Side-chain swaps in a minibinder for JMA_21720

The target is the UPF0178 protein JMA_21720 from Jeotgalibacillus.

Target sequence: MEQDKNISIYVDADACPGEIKNKIMTYISKADIRFVATYNHYSANEDQTLWTYIDAGSEAVDMYILNRVKAGDLVITQDIGLASLVLPKGVYAISPRGKEYNQDTIETSLSFRYLYQEERKKGRFHSGPKKVSKNDLDKFTASLKKFFD

Starting minibinder: MKEKIISKKKFKKIFKEKLKKLPKSIHKRAIKLFEELLKFFDPNQEEYSRRQVRYFLFYIYRIFEKEILASQ

Backbone model:
């Protein structure tokens, strides 16, 4: 009865742009926010009370988040692998570009990647640009607002 | 009709068979990651869906993908 409503937002922050972090911070009164990154991405400019730095590689960030998420929590990540791990726990996942992960899109993406390897497409993957456009920021803002509606 | 349940014991066997086909240089790290994944997802889970097995195995493969491809 008591521990209701304190939703946690875990941010896989190694590749999270500052504008996206700023939008997440507008929800500080509605959720416990935790930015998780490797020490390679340490910045003295960040609010250290909300950051956790991991001394190992990027998969350790994933394991940190996986171990702590609860049903109803939100994860912000560009990594479909992490998204695929948290969804079965009743956790929501949104990319920094506003893509909302669900089972159907994850299944399609994993099947597509498998086919590429079997056909030896040599990683002709189109990685999206690292910088977030204004349109991406608007999509993320809408997706984040929708989560809290 | 939908027998999707894979025991933890069988999941471990599947992982070991897949691992044999990968470069030995990643074996120790891949085993450690697999054990951590089972533990941190849910240490008490004893039965897995086929979907979960695919997701776990693909997550591990993705972590080592560049090393696997470079060895070929």
């Amino acid at each position: 009865m008591e521990q209701d409503k304190n939703i946690s937002i875990y941010v896989d922050a190694d590749a999270c742009p500052g504008e996206i972090k700023n939008k997440i911070m507008t929800y500080i009164s509605k959720a416990d926010i935790r930015f998780v990154a490797t020490y390679n991405h340490y910045s003295a400019n960040e609010d250290q009370t909300l950051w956790t730095y991991i001394d190992a590689g990027s998969e350790a960030v994933d394991m940190y988040i996986l171990n702590r998420v609860k049903a109803g929590d939100l994860v912000i990540t560009q990594d479909i692998g992490l998204a695929s791990l948290v969804l079965p726990k009743g956790v929501y996942a949104i990319s920094p570009r506003g893509k909302e992960y669900n089972q159907d899109t994850i299944e399609t993406s994993l099947s597509f990647r498998y086919l590429y390897q079997e056909e030896r497409k040599k990683g002709r993957f189109h990685s999206g640009p690292k910088k977030v456009s204004k349109n991406d920021l608007d999509k993320f803002t809408a997706s984040l607002k929708k989560f809290f509606d | 009709m939908k027998e999707k349940i894979i025991s933890k014991k069988k999941f471990k066997k599947i992982f070991k068979e897949k691992l044999k086909k990968l470069p030995k240089s990643i074996h120790k790290r891949a085993i450690k990651l697999f054990e951590e994944l089972l533990k941190f997802f849910d240490p008490n889970q004893e039965e897995y869906s086929r979907r979960q097995v695919r997701y776990f195995l693909f997550y591990i493969y993705r972590i080592f993908e560049k090393e696997i491809l470079a060895s070929q």

All structures and binding effects described here are computed, not measured.

What does Phe41Asp + Tyr55Lys + Tyr59Asn + Arg62His do to the binder? This candidate is predicted to bind far worse than the parent sequence, meaning the best design so far. In the parent, the three aromatic rings rest on target residues including Leu66, Ile106 and Leu85, while Arg62 forms a salt bridge with target Asp79. The candidate cannot be placed reliably. Losing so much nonpolar surface is a plausible cause, but no single swap can be blamed.

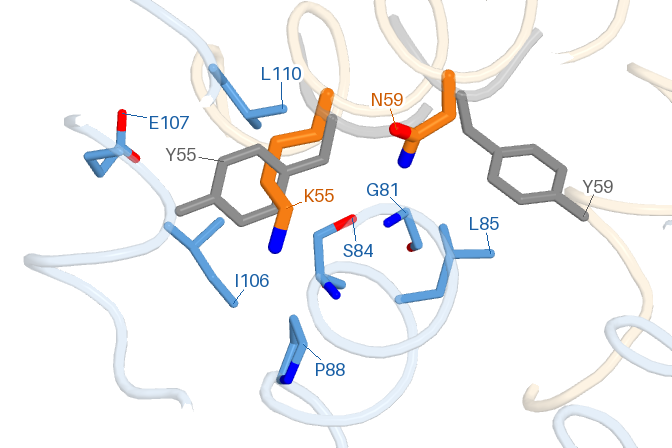
Tyr55Lys + Tyr59Asn laid onto the parent's pose, with old side chains gray, new ones orange and target residues, including Leu85 and Glu107, blue. Throughout, dashed lines are the polar contacts of just the one model drawn; some don't hold up in repeat predictions, and the text doesn't count them.

How does Phe40Asn fare? It is predicted to boost binding and joins the parent sequence. The small amide on the binder's second helix touches target Met63 and Asn67, just as the ring did. A polar group may suit this partly polar spot, though the contacts do not explain the gain.

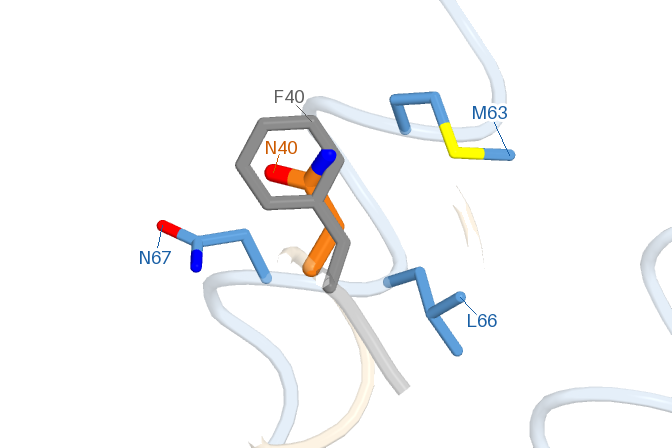
Phe40Asn beside target Met63, Leu66 and Asn67.

What about Phe41Tyr, one position along? The calculation favors it, so it is carried forward. The ring stays against target Lys89, trades target Leu66 for Leu85, and gains a hydrogen bond to that leucine's backbone. The added hydroxyl probably helps anchor it.

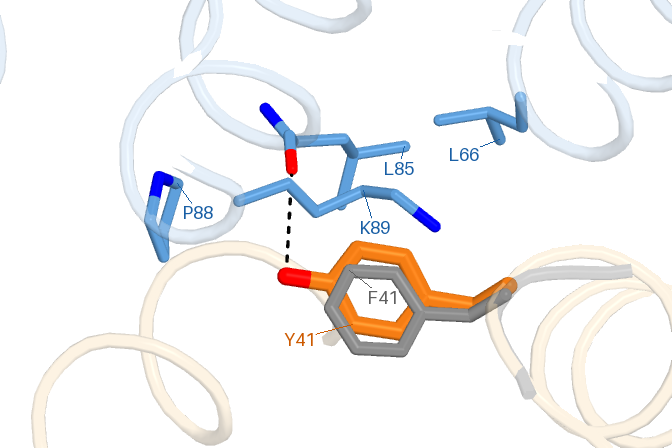
Phe41Tyr among target Leu66, Leu85 and Lys89.

Where does Leu37Phe + Tyr41Val + Tyr59Ile + Glu65Lys land? It is far inferior by the score, with no dependable pose. Valine and isoleucine cannot reproduce the tyrosines' side-chain hydrogen bonds to target Leu85 and Asp62, which may account for part of the drop.

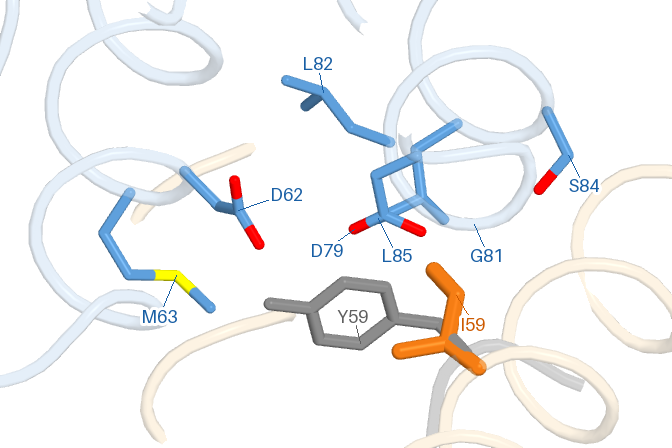
Tyr59Ile laid onto the parent's pose, near target Asp62, Gly81 and Leu85.

What happens with Phe58Asp? This swap is predicted to diminish binding. Phe58, on the binder's third helix, lies against target Ile80 and Leu110, whereas aspartate only grazes the latter. A short, charged group is probably a poor cover for this greasy patch.

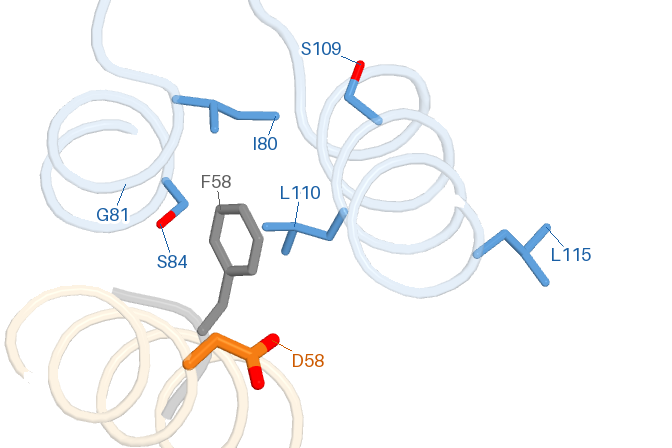
Phe58Asp facing target Ile80, Leu110 and Leu115.

How does Tyr59Glu + Ile63Lys + Ile68Val + Leu69Met compare? The calculation strongly disfavors it and finds no convincing placement. Binder Tyr59 had hydrogen-bonded to target Asp62, and glutamate would bring a like charge to that acid. Repulsion is a reasonable guess, though the four swaps cannot be separated.

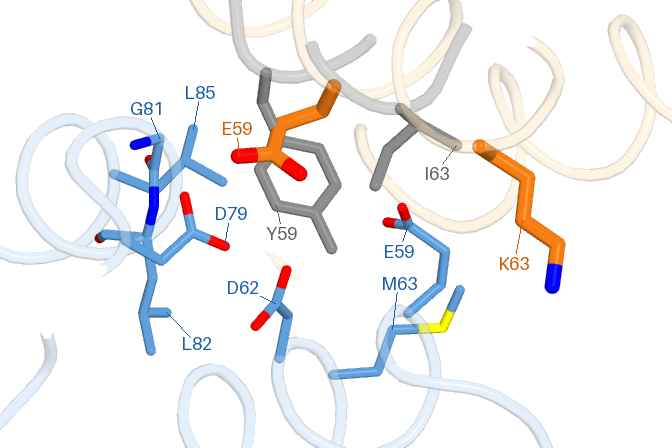
Tyr59Glu + Ile63Lys near target Glu59, Asp62 and Asp79.

What is the effect of Tyr55Ser? Predicted binding is about the same, and the parent sequence stays. Serine gives up the ring's contacts with target Pro88, Ile106, Glu107 and Leu110, but hydrogen-bonds to the backbone of target Ser84. That bond and new packing by other binder residues may offset the loss.

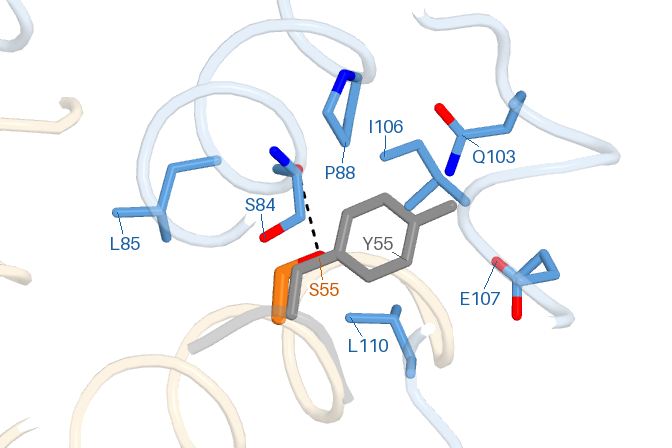
Tyr55Ser with target Ser84, Leu85, Ile106 and Glu107.

What does Ile63Lys do alone? It is predicted to bind far better and enters the parent sequence. Like isoleucine, this third-helix lysine leans on target Glu59, but it also forms salt bridges with target Asp62 and Asp79. A positive charge in this acidic cluster likely explains the gain. The same swap appeared in a strongly disfavored group earlier, so a group's result can hide a useful member.

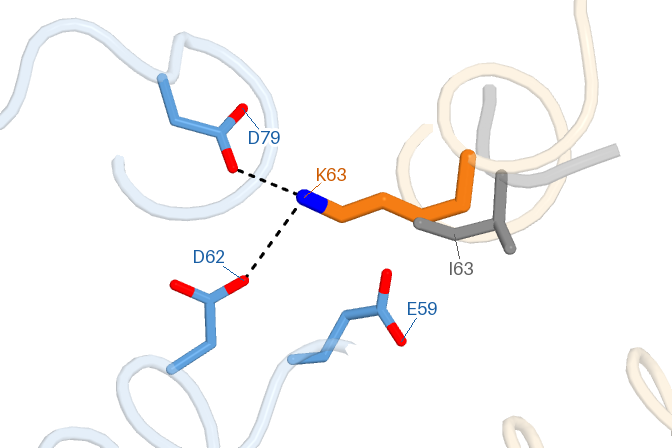
Ile63Lys among target Glu59, Asp62 and Asp79.

And Arg62Phe, next door? This candidate is far inferior by the score. Arginine paired with target Asp79 and touched target Ile80, while phenylalanine instead meets target Leu110 and Arg113. Binder Phe58 and Tyr59 also lose some packing, suggesting that the rigid ring unsettles its neighbors.

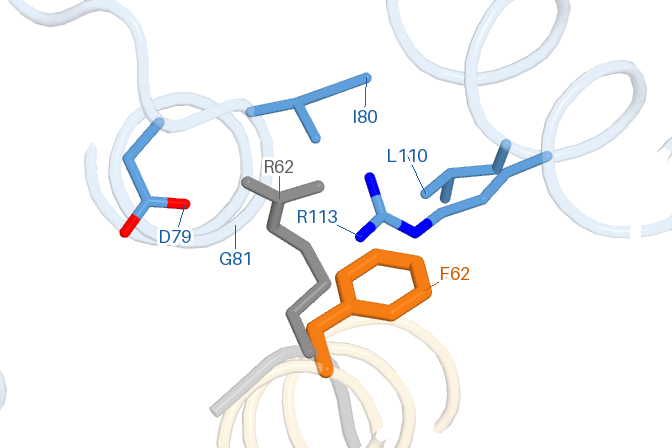
Arg62Phe with target Asp79, Ile80, Leu110 and Arg113.

What comes of Lys18Phe + Glu36Met + Gln52Glu + Arg62Leu? The set is favored by the calculation, and all four swaps are kept. Phe18, on the binder's first helix, newly reaches target Leu115, and Met36 settles against target Met63, which glutamate only brushed. Position 52 stays on target Pro88. Leu62 keeps the contact with target Ile80 without the salt bridge, so that bridge appears dispensable here. Better nonpolar coverage may be the benefit, but no swap can claim it alone.

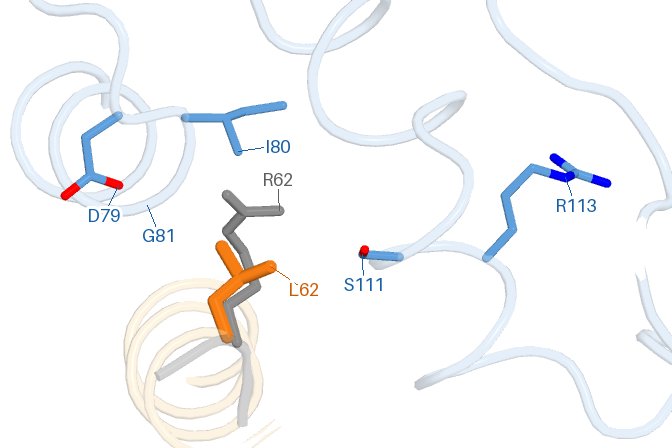
Arg62Leu beside target Asp79, Ile80 and Gly81.

How does the binder take Tyr59Leu? Predicted binding diminishes sharply, and no trustworthy pose emerges. Tyrosine hydrogen-bonds to target Asp62 while nestling against target Met63, Gly81, Leu82 and Leu85. Leucine is shorter and lacks the hydroxyl, so hydrophobic character alone seems insufficient.

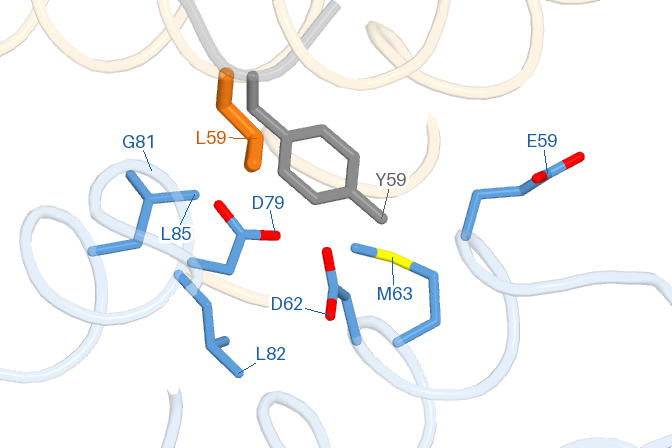
Tyr59Leu with target Asp62, Met63, Gly81, Leu82 and Leu85.

What follows from His27Arg + Ser49Ile + Arg50Glu + Ala70Lys? The candidate is level with the parent by the score and is not adopted. None of these positions holds a lasting contact with the target before or after, which fits the result, although some contacts shift elsewhere.

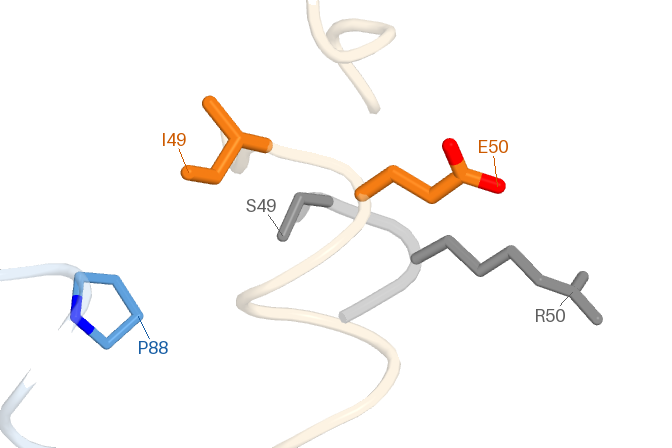
Ser49Ile + Arg50Glu shown with target Pro88.

And if the set is His27Arg + Ser49Ile + Arg50Glu + Glu65Lys? The calculation again has no real preference, so the parent stands. Binder position 65 exchanges a hydrogen bond to target Ser111 for a salt bridge with target Glu119, but also nears the positive target Lys122. These effects may cancel.

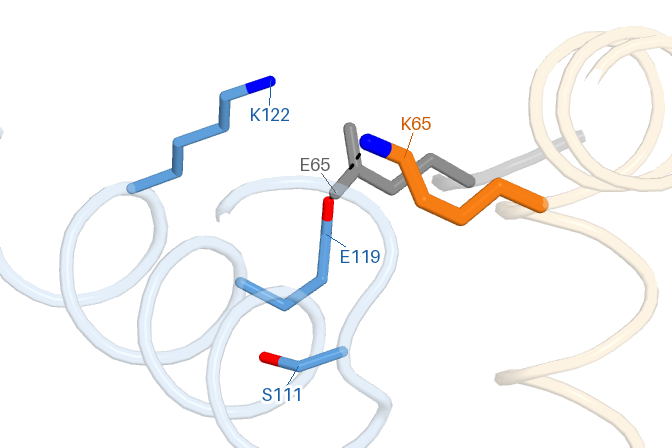
Glu65Lys near target Ser111, Glu119 and Lys122.

What does Phe56Trp bring? Predicted binding is essentially unchanged, and phenylalanine stays. Either ring rests on target Leu85 from the binder's third helix, and the larger one finds no additional partner.

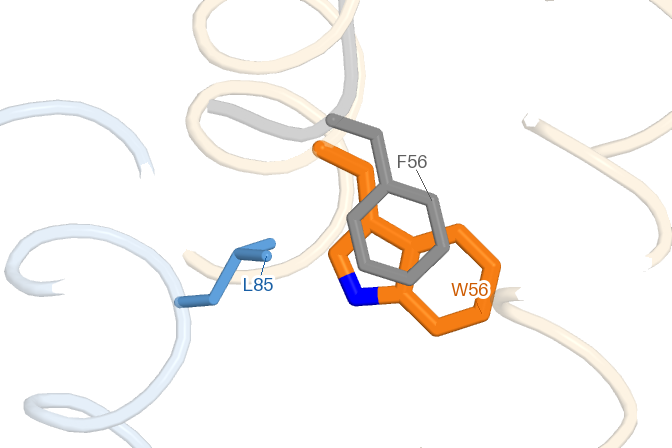
Phe56Trp against target Leu85.

How about Leu37Phe by itself? It roughly ties with the parent sequence by the score and is set aside. The second-helix side chain keeps target Leu85 and exchanges target Met63 for Leu66, apparently an even trade of nonpolar contacts.

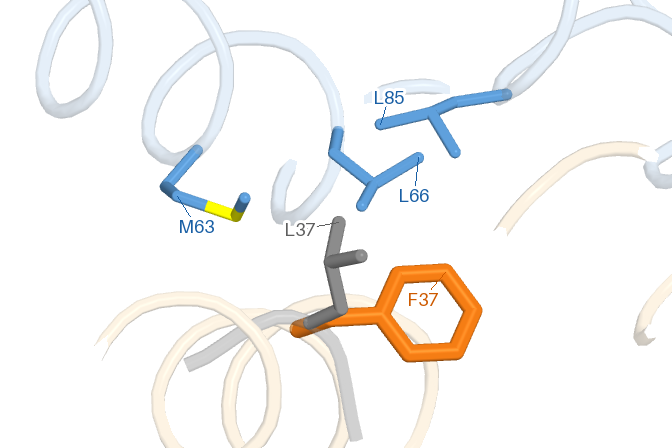
Leu37Phe among target Met63, Leu66 and Leu85.

What is the verdict on Leu33Ala + Lys39Ala + Phe58His + Glu65Ala? It is predicted to bind much worse. In this parent, Phe58 sits in a pocket lined by target Ile80, Ser84, Ile106, Ser111, Phe112 and Leu115. The more polar histidine retains only Phe112 of these, although it adds packing and a backbone hydrogen bond at target Leu110. Binder Ala33 also falls short of target Glu59. Either loss could contribute.

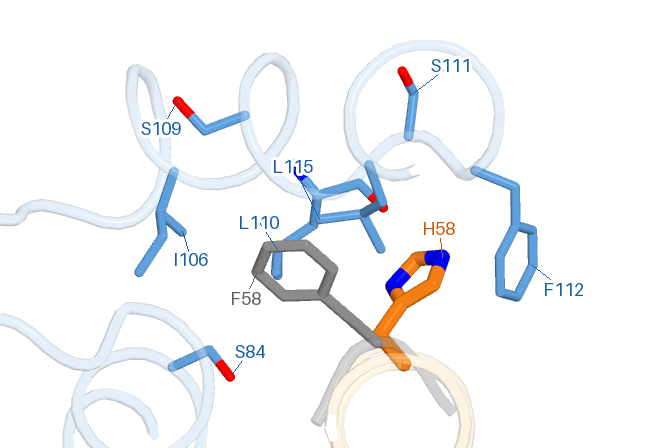
Phe58His with target Ile106, Leu110, Phe112 and Leu115.

Where does Phe18Ile + Glu52Val + Phe58Leu + Leu62Tyr rank? The calculation disfavors it heavily. Binder Ile18 no longer reaches target Leu115, and Leu58 exchanges the ring's pocket contacts for target Leu110 alone. Val52 and Tyr62 still touch target Pro88 and Ile80, respectively. The lost phenylalanines are plausible causes, as is another ring at position 62.

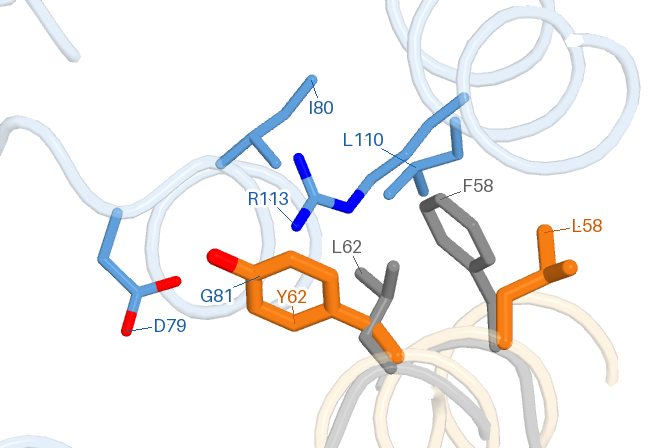
Phe58Leu + Leu62Tyr near target Ile80, Gly81 and Leu110, with the parent laid onto the candidate's pose.

What happens under Asn40Phe + Arg54Leu + Tyr55Met + Tyr61Asp? The candidate is inferior by the score. Leu54 loses arginine's hold on target Phe112 and Tyr116, and Met55 lacks the hydrogen bond to target Glu107. Asp61 replaces packing on target Tyr114 and Leu115 with a salt bridge to target Arg113. Phe40 keeps the same partners but undoes a favored swap, so the cost may be shared.

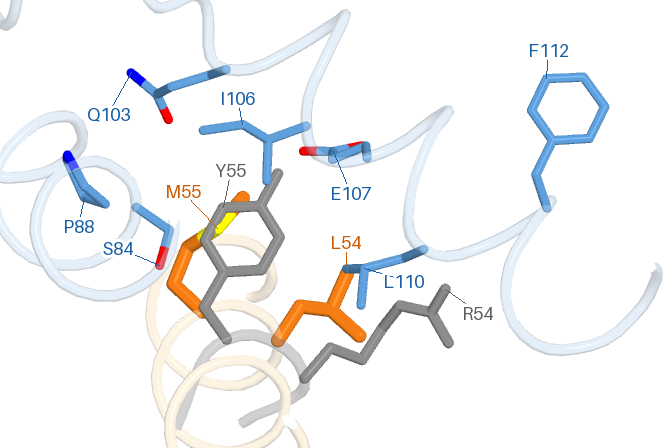
Arg54Leu + Tyr55Met with target Ser84, Glu107, Leu110 and Phe112.

How does Tyr55Ile turn out? It is predicted to diminish binding. Isoleucine touches target Ser84, Leu85 and Pro88 but misses target Ile106, Glu107 and Phe112, and the binder shifts. Since serine was tolerated in an earlier parent, the trouble may be isoleucine's branched shape, or the ring may matter more in this background.

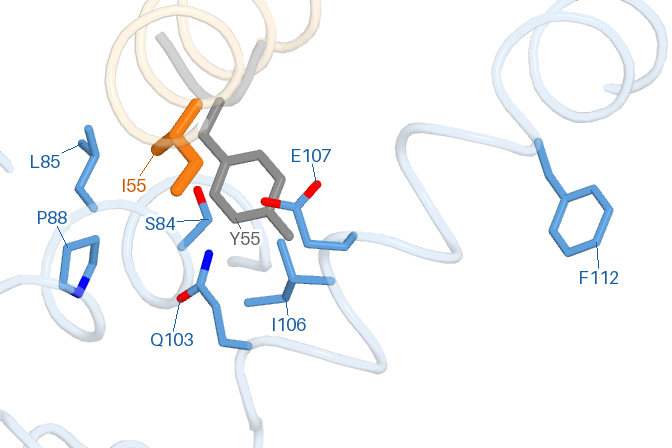
Tyr55Ile among target Ser84, Leu85, Pro88 and Glu107.

The best design overall carries Lys18Phe + Glu36Met + Phe40Asn + Phe41Tyr + Gln52Glu + Arg62Leu + Ile63Lys. It is predicted to bind far better than the start, with a confidently modelled interface.

Final sequence: MKEKIISKKKFKKIFKEFLKKLPKSIHKRAIKLFEMLLKNYDPNQEEYSRREVRYFLFYIYLKFEKEILASQ

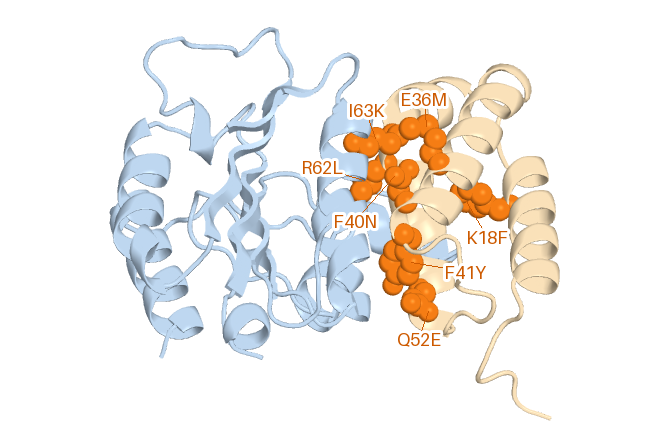
The final complex, with the target pale blue, the binder pale orange and side chains that differ from the start as orange spheres.

For this target, the predictions favor an interface centered on the binder's third helix. They call for phenylalanine at 58 to fill the pocket around target Ile80 and Phe112, tyrosine at 59 to combine packing with a hydrogen bond to target Asp62, and lysine at 63 to pair with target Asp62 and Asp79. On the second helix, they prefer asparagine at 40 and tyrosine at 41 over phenylalanine. Nonpolar Phe18, Met36 and Leu62 cover target Leu115, Met63 and Ile80, though they are supported only as a group, together with binder Glu52.

The calculations argue against replacing binder Tyr59, putting a smaller or polar residue at 58, or using phenylalanine at 62 or isoleucine at 55. Extra bulk at 37 or 56 and the swaps tried away from the interface are tolerated, but bring no predicted gain.